The target was the TnpV protein from Bacillota: MRTEPLMNFSYRQGENGMMYPELQISENPQTDRMPVGRYGKLWKEYMMEKHPHRLSELVAQGKVKEVILKVDEEAEQRKERLIQQFLLKQPMPDTEDTMERAGHMNSLTKQAEEIVLDELVMKVR

The starting binder was a nanobody, numbered sequentially along its chain: QVQLVESGGGVVQPGRSLRLSCAASGFTSGIFEMGWYRQAPGKQRELVARISLLDGKTNYADSVKGRFTISRDNSKNTMYLQMNSLKPEDTAVYYCAAESTSSYRGYQLHWGQGTQVTVSS

Here is the predicted structure of the unmutated complex.
Amino acid sequence: MRTEPLMNFSYRQGENGMMYPELQISENPQTDRMPVGRYGKLWKEYMMEKHPHRLSELVAQGKVKEVILKVDEEAEQRKERLIQQFLLKQPMPDTEDTMERAGHMNSLTKQAEEIVLDELVMKVR
Amino acid sequence: QVQLVESGGGVVQPGRSLRLSCAASGFTSGIFEMGWYRQAPGKQRELVARISLLDGKTNYADSVKGRFTISRDNSKNTMYLQMNSLKPEDTAVYYCAAESTSSYRGYQLHWGQGTQVTVSS
């Protein structure tokens, strides 16, 4: 069995059969109860390992969940922009084979994730 | 969830024209390409035309080049297929399709319900 990347979040099935991630920002000010996104979790683990004193300062300030949510939002937005940029340089192959088209997109998504991890997630805040 | 709604199908004589429309709604932010496929009775579904929402490039099946034109409204997630010089062999159910990507799911392919086009004498 392949080890899945931390990109696997809880999903809901829409009425059209499509699967959507359950990353929702509450319209209410109770954001401390929002589910923690994958990139925010990775950031916290990075901070625990590499910058524990700085993480302790954020804990004392009560800001850890706020930063986790911000990291996740920024990482997901950057990743979407990168994928669009990559598609312009490496267009979809000219084929009707859905598996080949999916493989192309999943490869670009993985490349974008590596950049986002380096640029936004594995960083002190 | 993406919802695709086709319209414009019908019955026409050979040599005439039809224009199909496809409106995309719902969570459309990840759609990067849209297209038309068709399926005749007893045959496999085949690509007819495809258009990129990123740069507007088009792609056509050989059987429809010069006769069909795919386009979109740049301000909307609406796609069109202008079908000129229709032939009996163009008779099929035409399906709108959208290709999307998202941060969590990667690639997804969405389909409309289809619209019947019948070309007969």
């Amino acid at each position: 069995m392949r080890t899945e990347p931390l990109m696997n979040f809880s999903y809901r099935q829409g009425e059209n059969g499509m699967m959507y991630p359950e990353l929702q920002i509450s319209e209410n000010p109770q954001t401390d109860r929002m589910p923690v996104g994958r990139y925010g979790k990775l950031w916290k683990e990075y901070m625990m390992e590499k910058h524990p004193h700085r993480l302790s300062e954020l804990v004392a300030q009560g800001k850890v969940k706020e930063v986790i949510l911000k990291v996740d939002e920024e990482a997901e937005q950057r990743k979407e922009r990168l994928i669009q940029q990559f598609l312009l340089k490496q267009p979809m192959p000219d084929t009707e084979d859905t598996m080949e088209r999916a493989g192309h997109m999943n490869s670009l998504t993985k490349q974008a994730e590596e950049i986002v991890l380096d640029e936004l997630v594995m960083k002190v805040r | 969830q993406v919802q695709l709604v086709e319209s414009g199908g019908g019955v026409v004589q050979p040599g005439r024209s039809l224009r199909l429309s496809c409106a995309a709604s719902g969570f459309t932010s990840g759609i990067f390409e849209m297209g038309w496929y068709r399926q005749a009775p007893g045959k496999q579904r085949e690509l007819v035309a495809r258009i990129s929402l990123l740069d507007g490039k088009t792609n056509y099946a050989d059987s429809v080049k010069g006769r069909f034109t795919i386009s979109r409204d740049n301000s909307k997630n609406t796609m069109y297929l202008q079908m000129n010089s229709l032939k009996p062999e163009d008779t099929a159910v035409y399906y709108c399709a959208a290709e999307s990507t998202s941060s969590y799911r990667g690639y997804q392919l969405h389909w409309g319900q289809g619209t019947q086009v019948t070309v007969s004498s």

All structures and binding effects described here came from computation, not from measurement.

## Mutant 1: position 104

The first substitution in the binder was tyrosine 104 to glycine. The predicted hold on the target was neither tighter nor looser. Tyr104, in the CDR3 loop, had rested against the target's Tyr11, whereas glycine made no lasting contact and the binder shifted. The ring therefore seemed to contribute little. The starting design remained the incumbent, the best design so far.

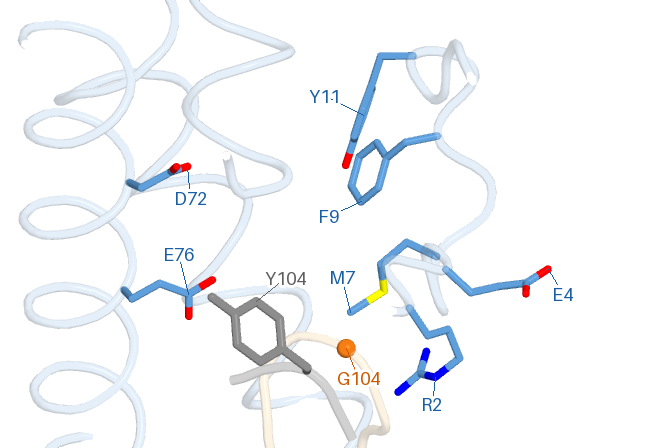
Tyrosine 104 to glycine, with the old side chain gray, the new residue orange and target residues, including Phe9 and Tyr11, blue. Each close-up shows one of several predicted models, with close polar atoms joined by dashes; the discussion ignores those that don't recur across predictions.

## Mutant 2: position 54

Changing leucine 54 to valine gave a mutant expected to bind more tightly than the incumbent. In CDR2, leucine had touched the target's Gln84 and Leu87; the shorter valine lay against Leu87 and Leu88, plausibly a better hydrophobic match. As the binder moved, its Thr101 reached target Ile83 and hydrogen-bonded to Thr109, while its Ser103 traded a hydrogen bond to target Glu76 for one to Lys79. Val54 was carried forward.

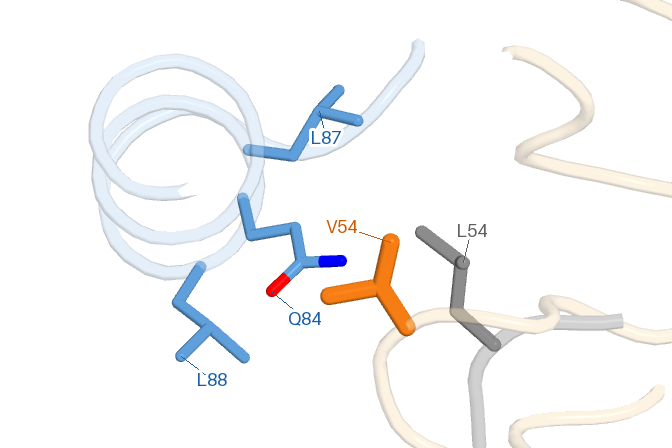
Leucine 54 to valine, beside the target's Gln84, Leu87 and Leu88.

## Mutant 3: positions 101 and 103

With threonine 101 to methionine and serine 103 to glutamine, predicted binding held about steady. In CDR3, methionine lay along the target's Met105, Asn106 and Thr109, giving up threonine's contact with Ile83 and hydrogen bond to Thr109. Glutamine bonded to target Glu76 instead of Lys79, and binder Tyr107 lost its contacts with target Met105 and Asn106. Gains and losses apparently cancelled, and neither substitution was kept.

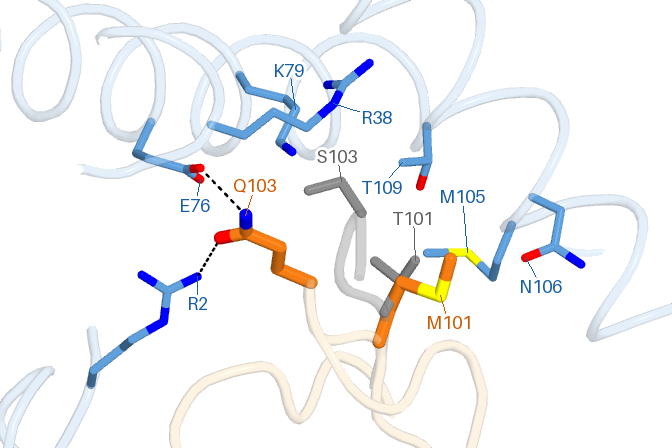
Threonine 101 to methionine and serine 103 to glutamine, with the target's Glu76, Lys79, Met105, Asn106 and Thr109.

## Mutant 4: positions 102 and 104

With serine 102 to arginine and tyrosine 104 to leucine, the modelled hold loosened. Serine had grazed the target's Asp32 and Thr109, but arginine found no stable partner. Leucine touched target Met34 and Arg38, where tyrosine had by now settled on Arg33 and Met34. Between them, binder Ser103 lost its hydrogen bond to target Lys79. Either substitution could have disturbed the loop, and both were dropped.

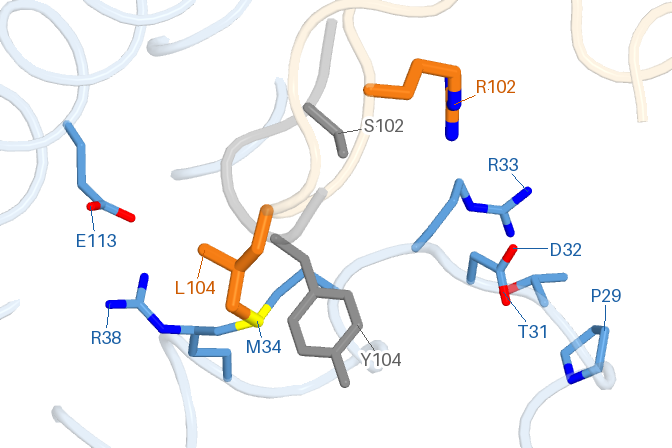
Serine 102 to arginine and tyrosine 104 to leucine, near the target's Asp32, Arg33, Met34 and Arg38.

## Mutant 5: position 50

The next substitution was arginine 50 to asparagine, in CDR2. The predicted hold was far looser. Arg50 had lain against the target's Arg101, an apparently repulsive pairing, yet without it the binder could not be placed reliably. Arginines can stack their flat guanidinium groups when nearby acids offset the charge, as target Asp94 and Glu96 may have done. The incumbent stood.

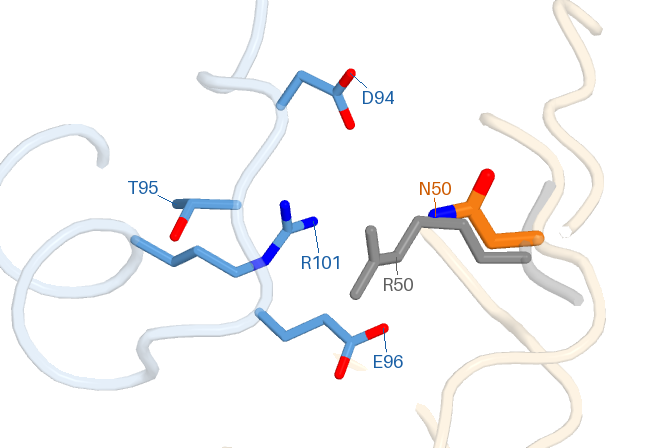
Arginine 50 to asparagine, with the target's Asp94, Thr95, Glu96 and Arg101.

## Mutant 6: position 50

Changing arginine 50 to glutamine gave a mutant expected to bind far more weakly than the incumbent. No dependable arrangement of the complex emerged. Glutamine reaches further than asparagine and also donates hydrogen bonds, so a neutral amide seemed unable to replace arginine beside the target's Arg101. Arg50 stayed.

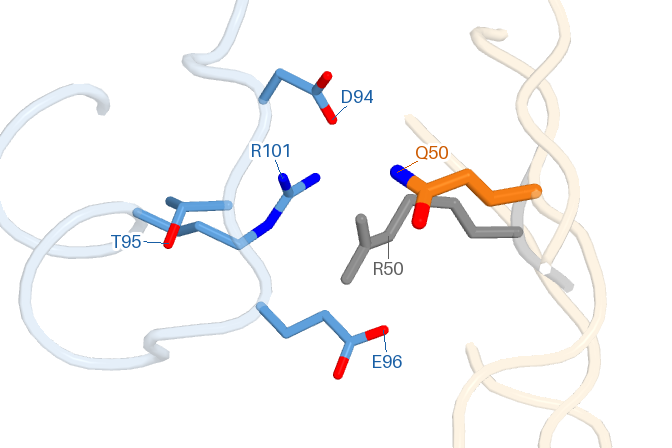
Arginine 50 to glutamine, near the target's Asp94, Glu96 and Arg101.

## Mutant 7: positions 99 and 103

With glutamate 99 to tryptophan and serine 103 to methionine, computed binding weakened. Glu99, in CDR3, had formed a salt bridge with the target's Arg101, which tryptophan only brushed. Methionine leaned on target Glu76 in place of serine's hydrogen bond to Lys79. Binder Arg50 gained a salt bridge to target Asp94, but binder Thr101 lost target Met105 and Thr109. Removing the acid was a plausible cause, though not isolated here. Neither substitution was retained.

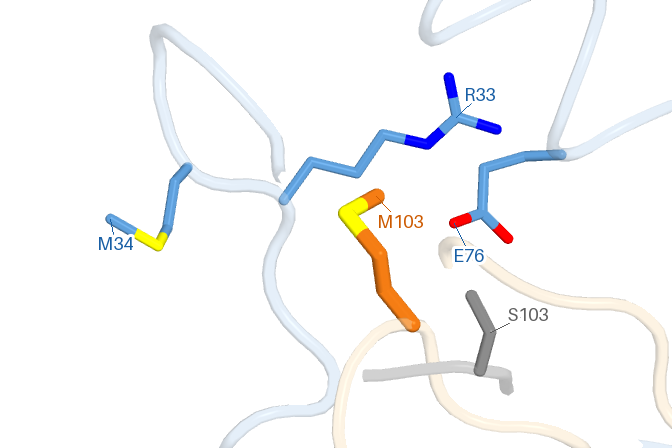
Serine 103 to methionine, with the old binder laid onto the new pose, near the target's Arg33, Met34 and Glu76.

## Mutant 8: position 108

With glutamine 108 to aspartate, the predicted hold slackened. Neither side chain made steady contact with the target, so the effect appeared indirect. Elsewhere in CDR3, Thr101 lost its contacts with target Met105 and Thr109, and Tyr107 its backbone hydrogen bond to target Asn106. A new bond from binder Arg105 to the backbone of target Ser26 apparently did not compensate, and Gln108 stayed.

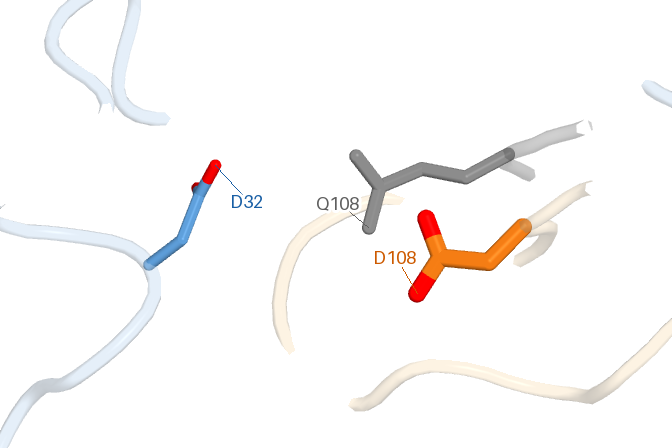
Glutamine 108 to aspartate, with the target's Asp32.

## Mutant 9: positions 33 and 107

The substitutions were glutamate 33 to tyrosine, in CDR1, and tyrosine 107 to valine, in CDR3. The modelled hold was looser. Position 33 exchanged a salt bridge with the target's Arg101 for contact with Met92. Valine preserved Tyr107's contacts with target Ala102, Met105 and Asn106 but no longer reached Thr98 or Arg101. Binder Phe32 also slid off target Met92 toward Ile83. Losing the broad ring at 107 may have mattered, but the effects could not be separated. The pair was discarded.

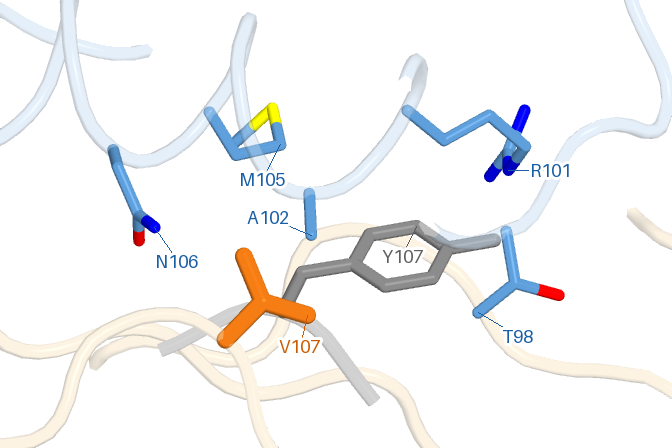
Tyrosine 107 to valine, among the target's Thr98, Arg101, Ala102, Met105 and Asn106.

## Mutant 10: position 50

The mutant with arginine 50 to tyrosine was expected to bind much more weakly than the incumbent. An aromatic ring can in principle stack on an arginine such as the target's Arg101, but no trustworthy binding mode was found. Together with the amides, this suggested that the position needed arginine's charge or shape. The incumbent was unchanged.

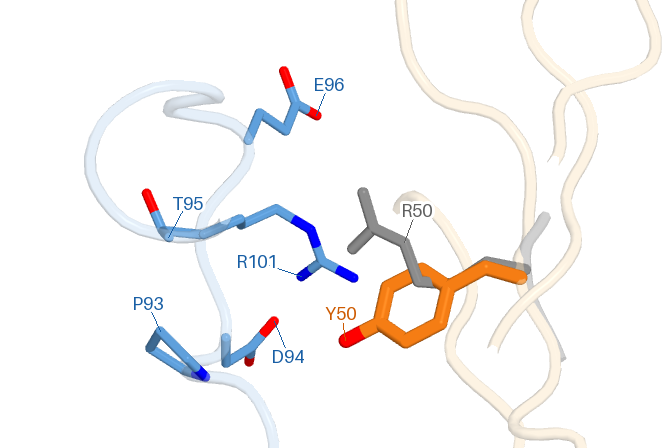
Arginine 50 to tyrosine, with the target's Pro93, Asp94, Glu96 and Arg101.

## Mutant 11: positions 59 and 107

With asparagine 59 to serine and tyrosine 107 to aspartate, predicted binding weakened sharply. Asn59, in CDR2, had hydrogen-bonded to the target's Asp94, and Tyr107 had covered the target helix from Thr98 to Met105. The mutant's placement was too uncertain to assign contacts. A carboxylate would probably suit that partly nonpolar surface poorly, although the shorter serine could also have contributed. Both were rejected.

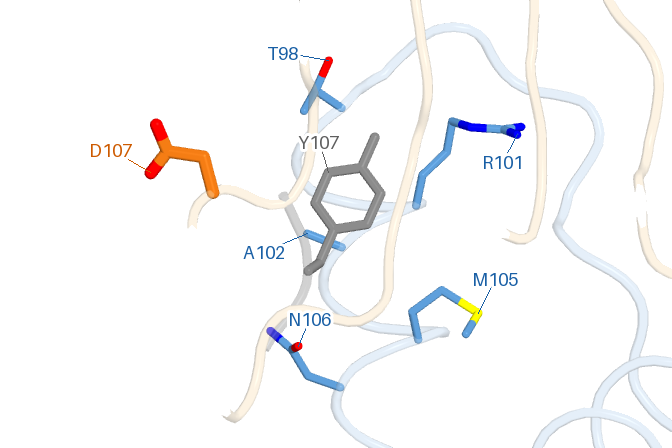
Tyrosine 107 to aspartate, with the mutant laid onto the incumbent's pose, near the target's Thr98, Ala102 and Met105.

## Mutant 12: positions 55 and 103

With aspartate 55 to valine and serine 103 to lysine, the computed hold loosened. In CDR2, valine touched the target's Leu88 as aspartate had. Lysine lay against target Glu76, and serine's hydrogen bond to Lys79 disappeared. The shift also pulled binder Thr101 away from target Ile83, Met105 and Thr109, which may have been the greater cost. Neither substitution was kept.

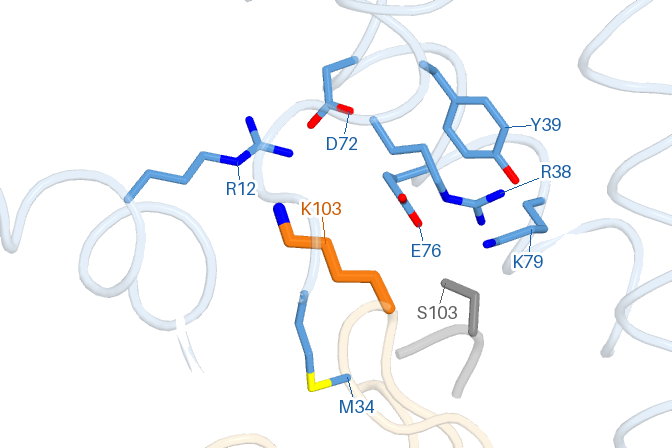
Serine 103 to lysine, near the target's Asp72, Glu76 and Lys79.

## Mutant 13: positions 33 and 104

This mutant combined glutamate 33 to methionine with tyrosine 104 to histidine. The predicted hold was tighter. Methionine gave up the salt bridge to the target's Arg101 for nonpolar contact with Met92, while histidine kept target Met34 and released Arg33. That salt bridge thus seemed dispensable. The contacts did not clearly explain the gain, since tyrosine at 33 had also reached target Met92 in mutant 9. Both substitutions entered the incumbent.

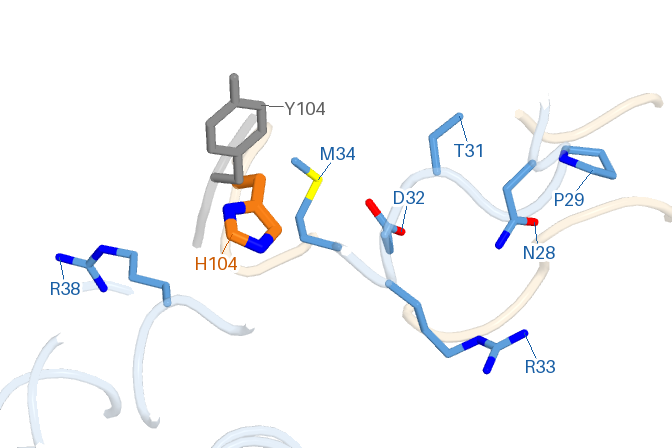
Tyrosine 104 to histidine, beside the target's Arg33, Met34 and Arg38.

## Mutant 14: positions 32 and 109

Changing phenylalanine 32 to tyrosine and leucine 109 to tyrosine gave a mutant expected to bind more weakly than the incumbent. Phe32, in CDR1, had sat among the target's Leu87, Met92 and Met105. Tyrosine left Met92 and added Ile83 and Gln84, perhaps because its hydroxyl suited the hydrophobic cluster poorly. Binder position 109 merely grazed target Thr98 before and Arg101 after, and framework Tyr37 lost a hydrogen bond to target Glu96. Both substitutions were dropped, their separate effects unknown.

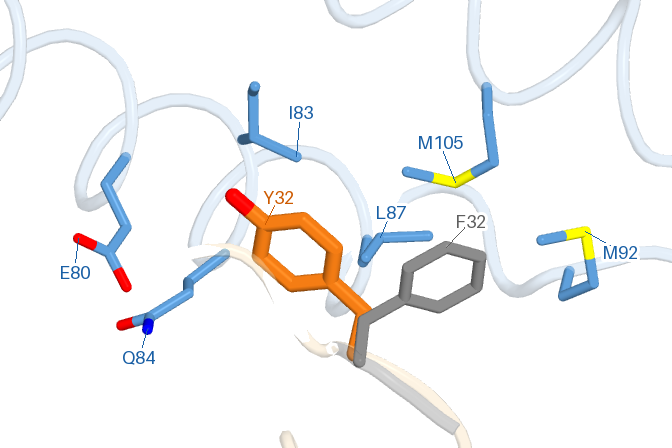
Phenylalanine 32 to tyrosine, among the target's Ile83, Gln84, Leu87, Met92 and Met105.

## Mutant 15: position 99

With glutamate 99 to glutamine, predicted binding fell steeply. The salt bridge to the target's Arg101 was no longer possible, and no reliable complex was obtained. Because glutamine keeps nearly the same shape, the result pointed to the negative charge, perhaps especially valuable once binder Glu33 was gone. Glu99 was retained.

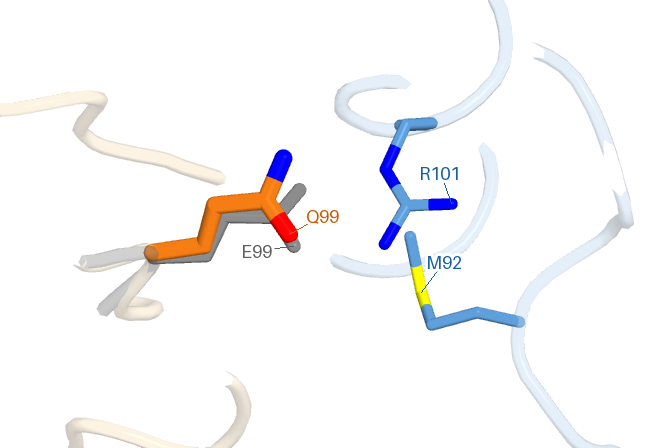
Glutamate 99 to glutamine, with the mutant laid onto the incumbent's pose, near the target's Met92 and Arg101.

## Mutant 16: positions 52 and 103

With serine 52 to tyrosine and serine 103 to arginine, the modelled hold tightened. Ser52, in CDR2, had lacked a steady partner; tyrosine rested on the target's Met92 and hydrogen-bonded to Arg101, a fitting use of a ring with a polar tip. Arginine lay against target Glu76, replacing serine's hydrogen bonds to Glu76 and Lys79. Binder Tyr107 gained target Thr98, while binder Met33 lost target Met92 and binder Thr101 lost target Ile83 and Thr109. Neither substitution was tested alone, and both were carried forward.

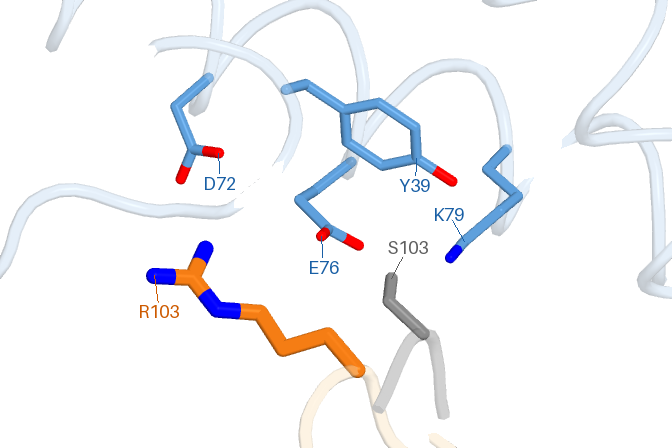
Serine 103 to arginine, with the target's Tyr39, Asp72, Glu76 and Lys79.

## Mutant 17: position 101

The substitution was threonine 101 to tyrosine. The predicted hold was looser. Tyrosine kept threonine's contact with the target's Met105 and added hydrogen bonds to Asn106 and Thr109, but binder Tyr107 lost target Met105. The larger ring may have displaced its neighbour, although mutant 3 had tolerated the same loss, so the contacts gave only a partial explanation. Thr101 stayed.

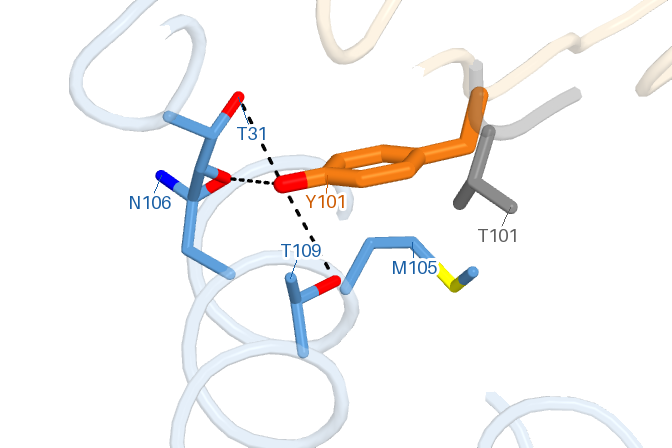
Threonine 101 to tyrosine, beside the target's Met105, Asn106 and Thr109.

## Mutant 18: positions 30 and 105

The mutant with glycine 30 to phenylalanine and arginine 105 to serine was expected to bind about as tightly as the incumbent. In CDR1, phenylalanine reached the target's Glu80, Ile83 and Gln84, where glycine had made no lasting contact. Binder position 105 had no steady partner before or after. The added contact brought no evident net benefit, and neither substitution was adopted.

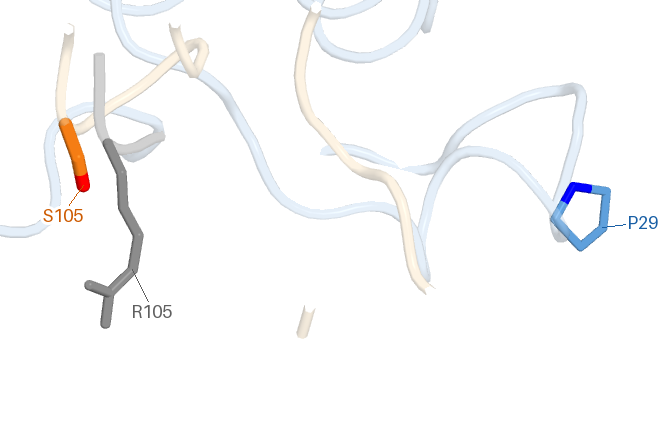
Arginine 105 to serine, with the target's Pro29.

## What the predictions favored

The best design was mutant 16, which carried Met33, Tyr52, Val54, Arg103 and His104. It was predicted to bind far better than the starting nanobody, with moderate confidence in the modelled interface.

Its sequence was: QVQLVESGGGVVQPGRSLRLSCAASGFTSGIFMMGWYRQAPGKQRELVARIYLVDGKTNYADSVKGRFTISRDNSKNTMYLQMNSLKPEDTAVYYCAAESTSRHRGYQLHWGQGTQVTVSS

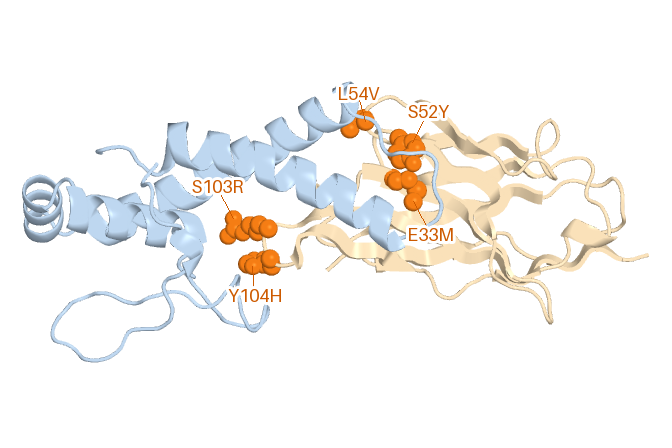
The whole final complex, with the target pale blue, the binder pale orange and the side chains that differ from the start as orange spheres.

The predictions favored a binder that surrounded the target's Arg101 with an acid at position 99, an arginine at 50 and, in the best design, a hydrogen-bonding tyrosine at 52. Despite the neighbouring like charge, Arg50 tolerated none of the replacements tried, and it ended in a salt bridge with target Glu96, which framework Leu47 also touched.

They also favored covering the target's nonpolar surface. Binder Phe32 sat among target Leu87, Met92 and Met105, a compact valine at 54 met target Leu87 and Leu88, and a broad tyrosine at 107 spanned target Thr98, Ala102 and Met105. Threonine sufficed at binder position 101, and mutants in which it left target Met105 had weaker predicted binding. Binder positions 33, 103 and 104 were more permissive, with methionine, arginine and histidine each favored only as part of a pair.

The clearest things to avoid were neutral replacements for binder Arg50 or Glu99, followed by tyrosine at 101 and aspartate at 108. Smaller residues at 107 and tyrosine at 32 were also disfavored, though only in double mutants.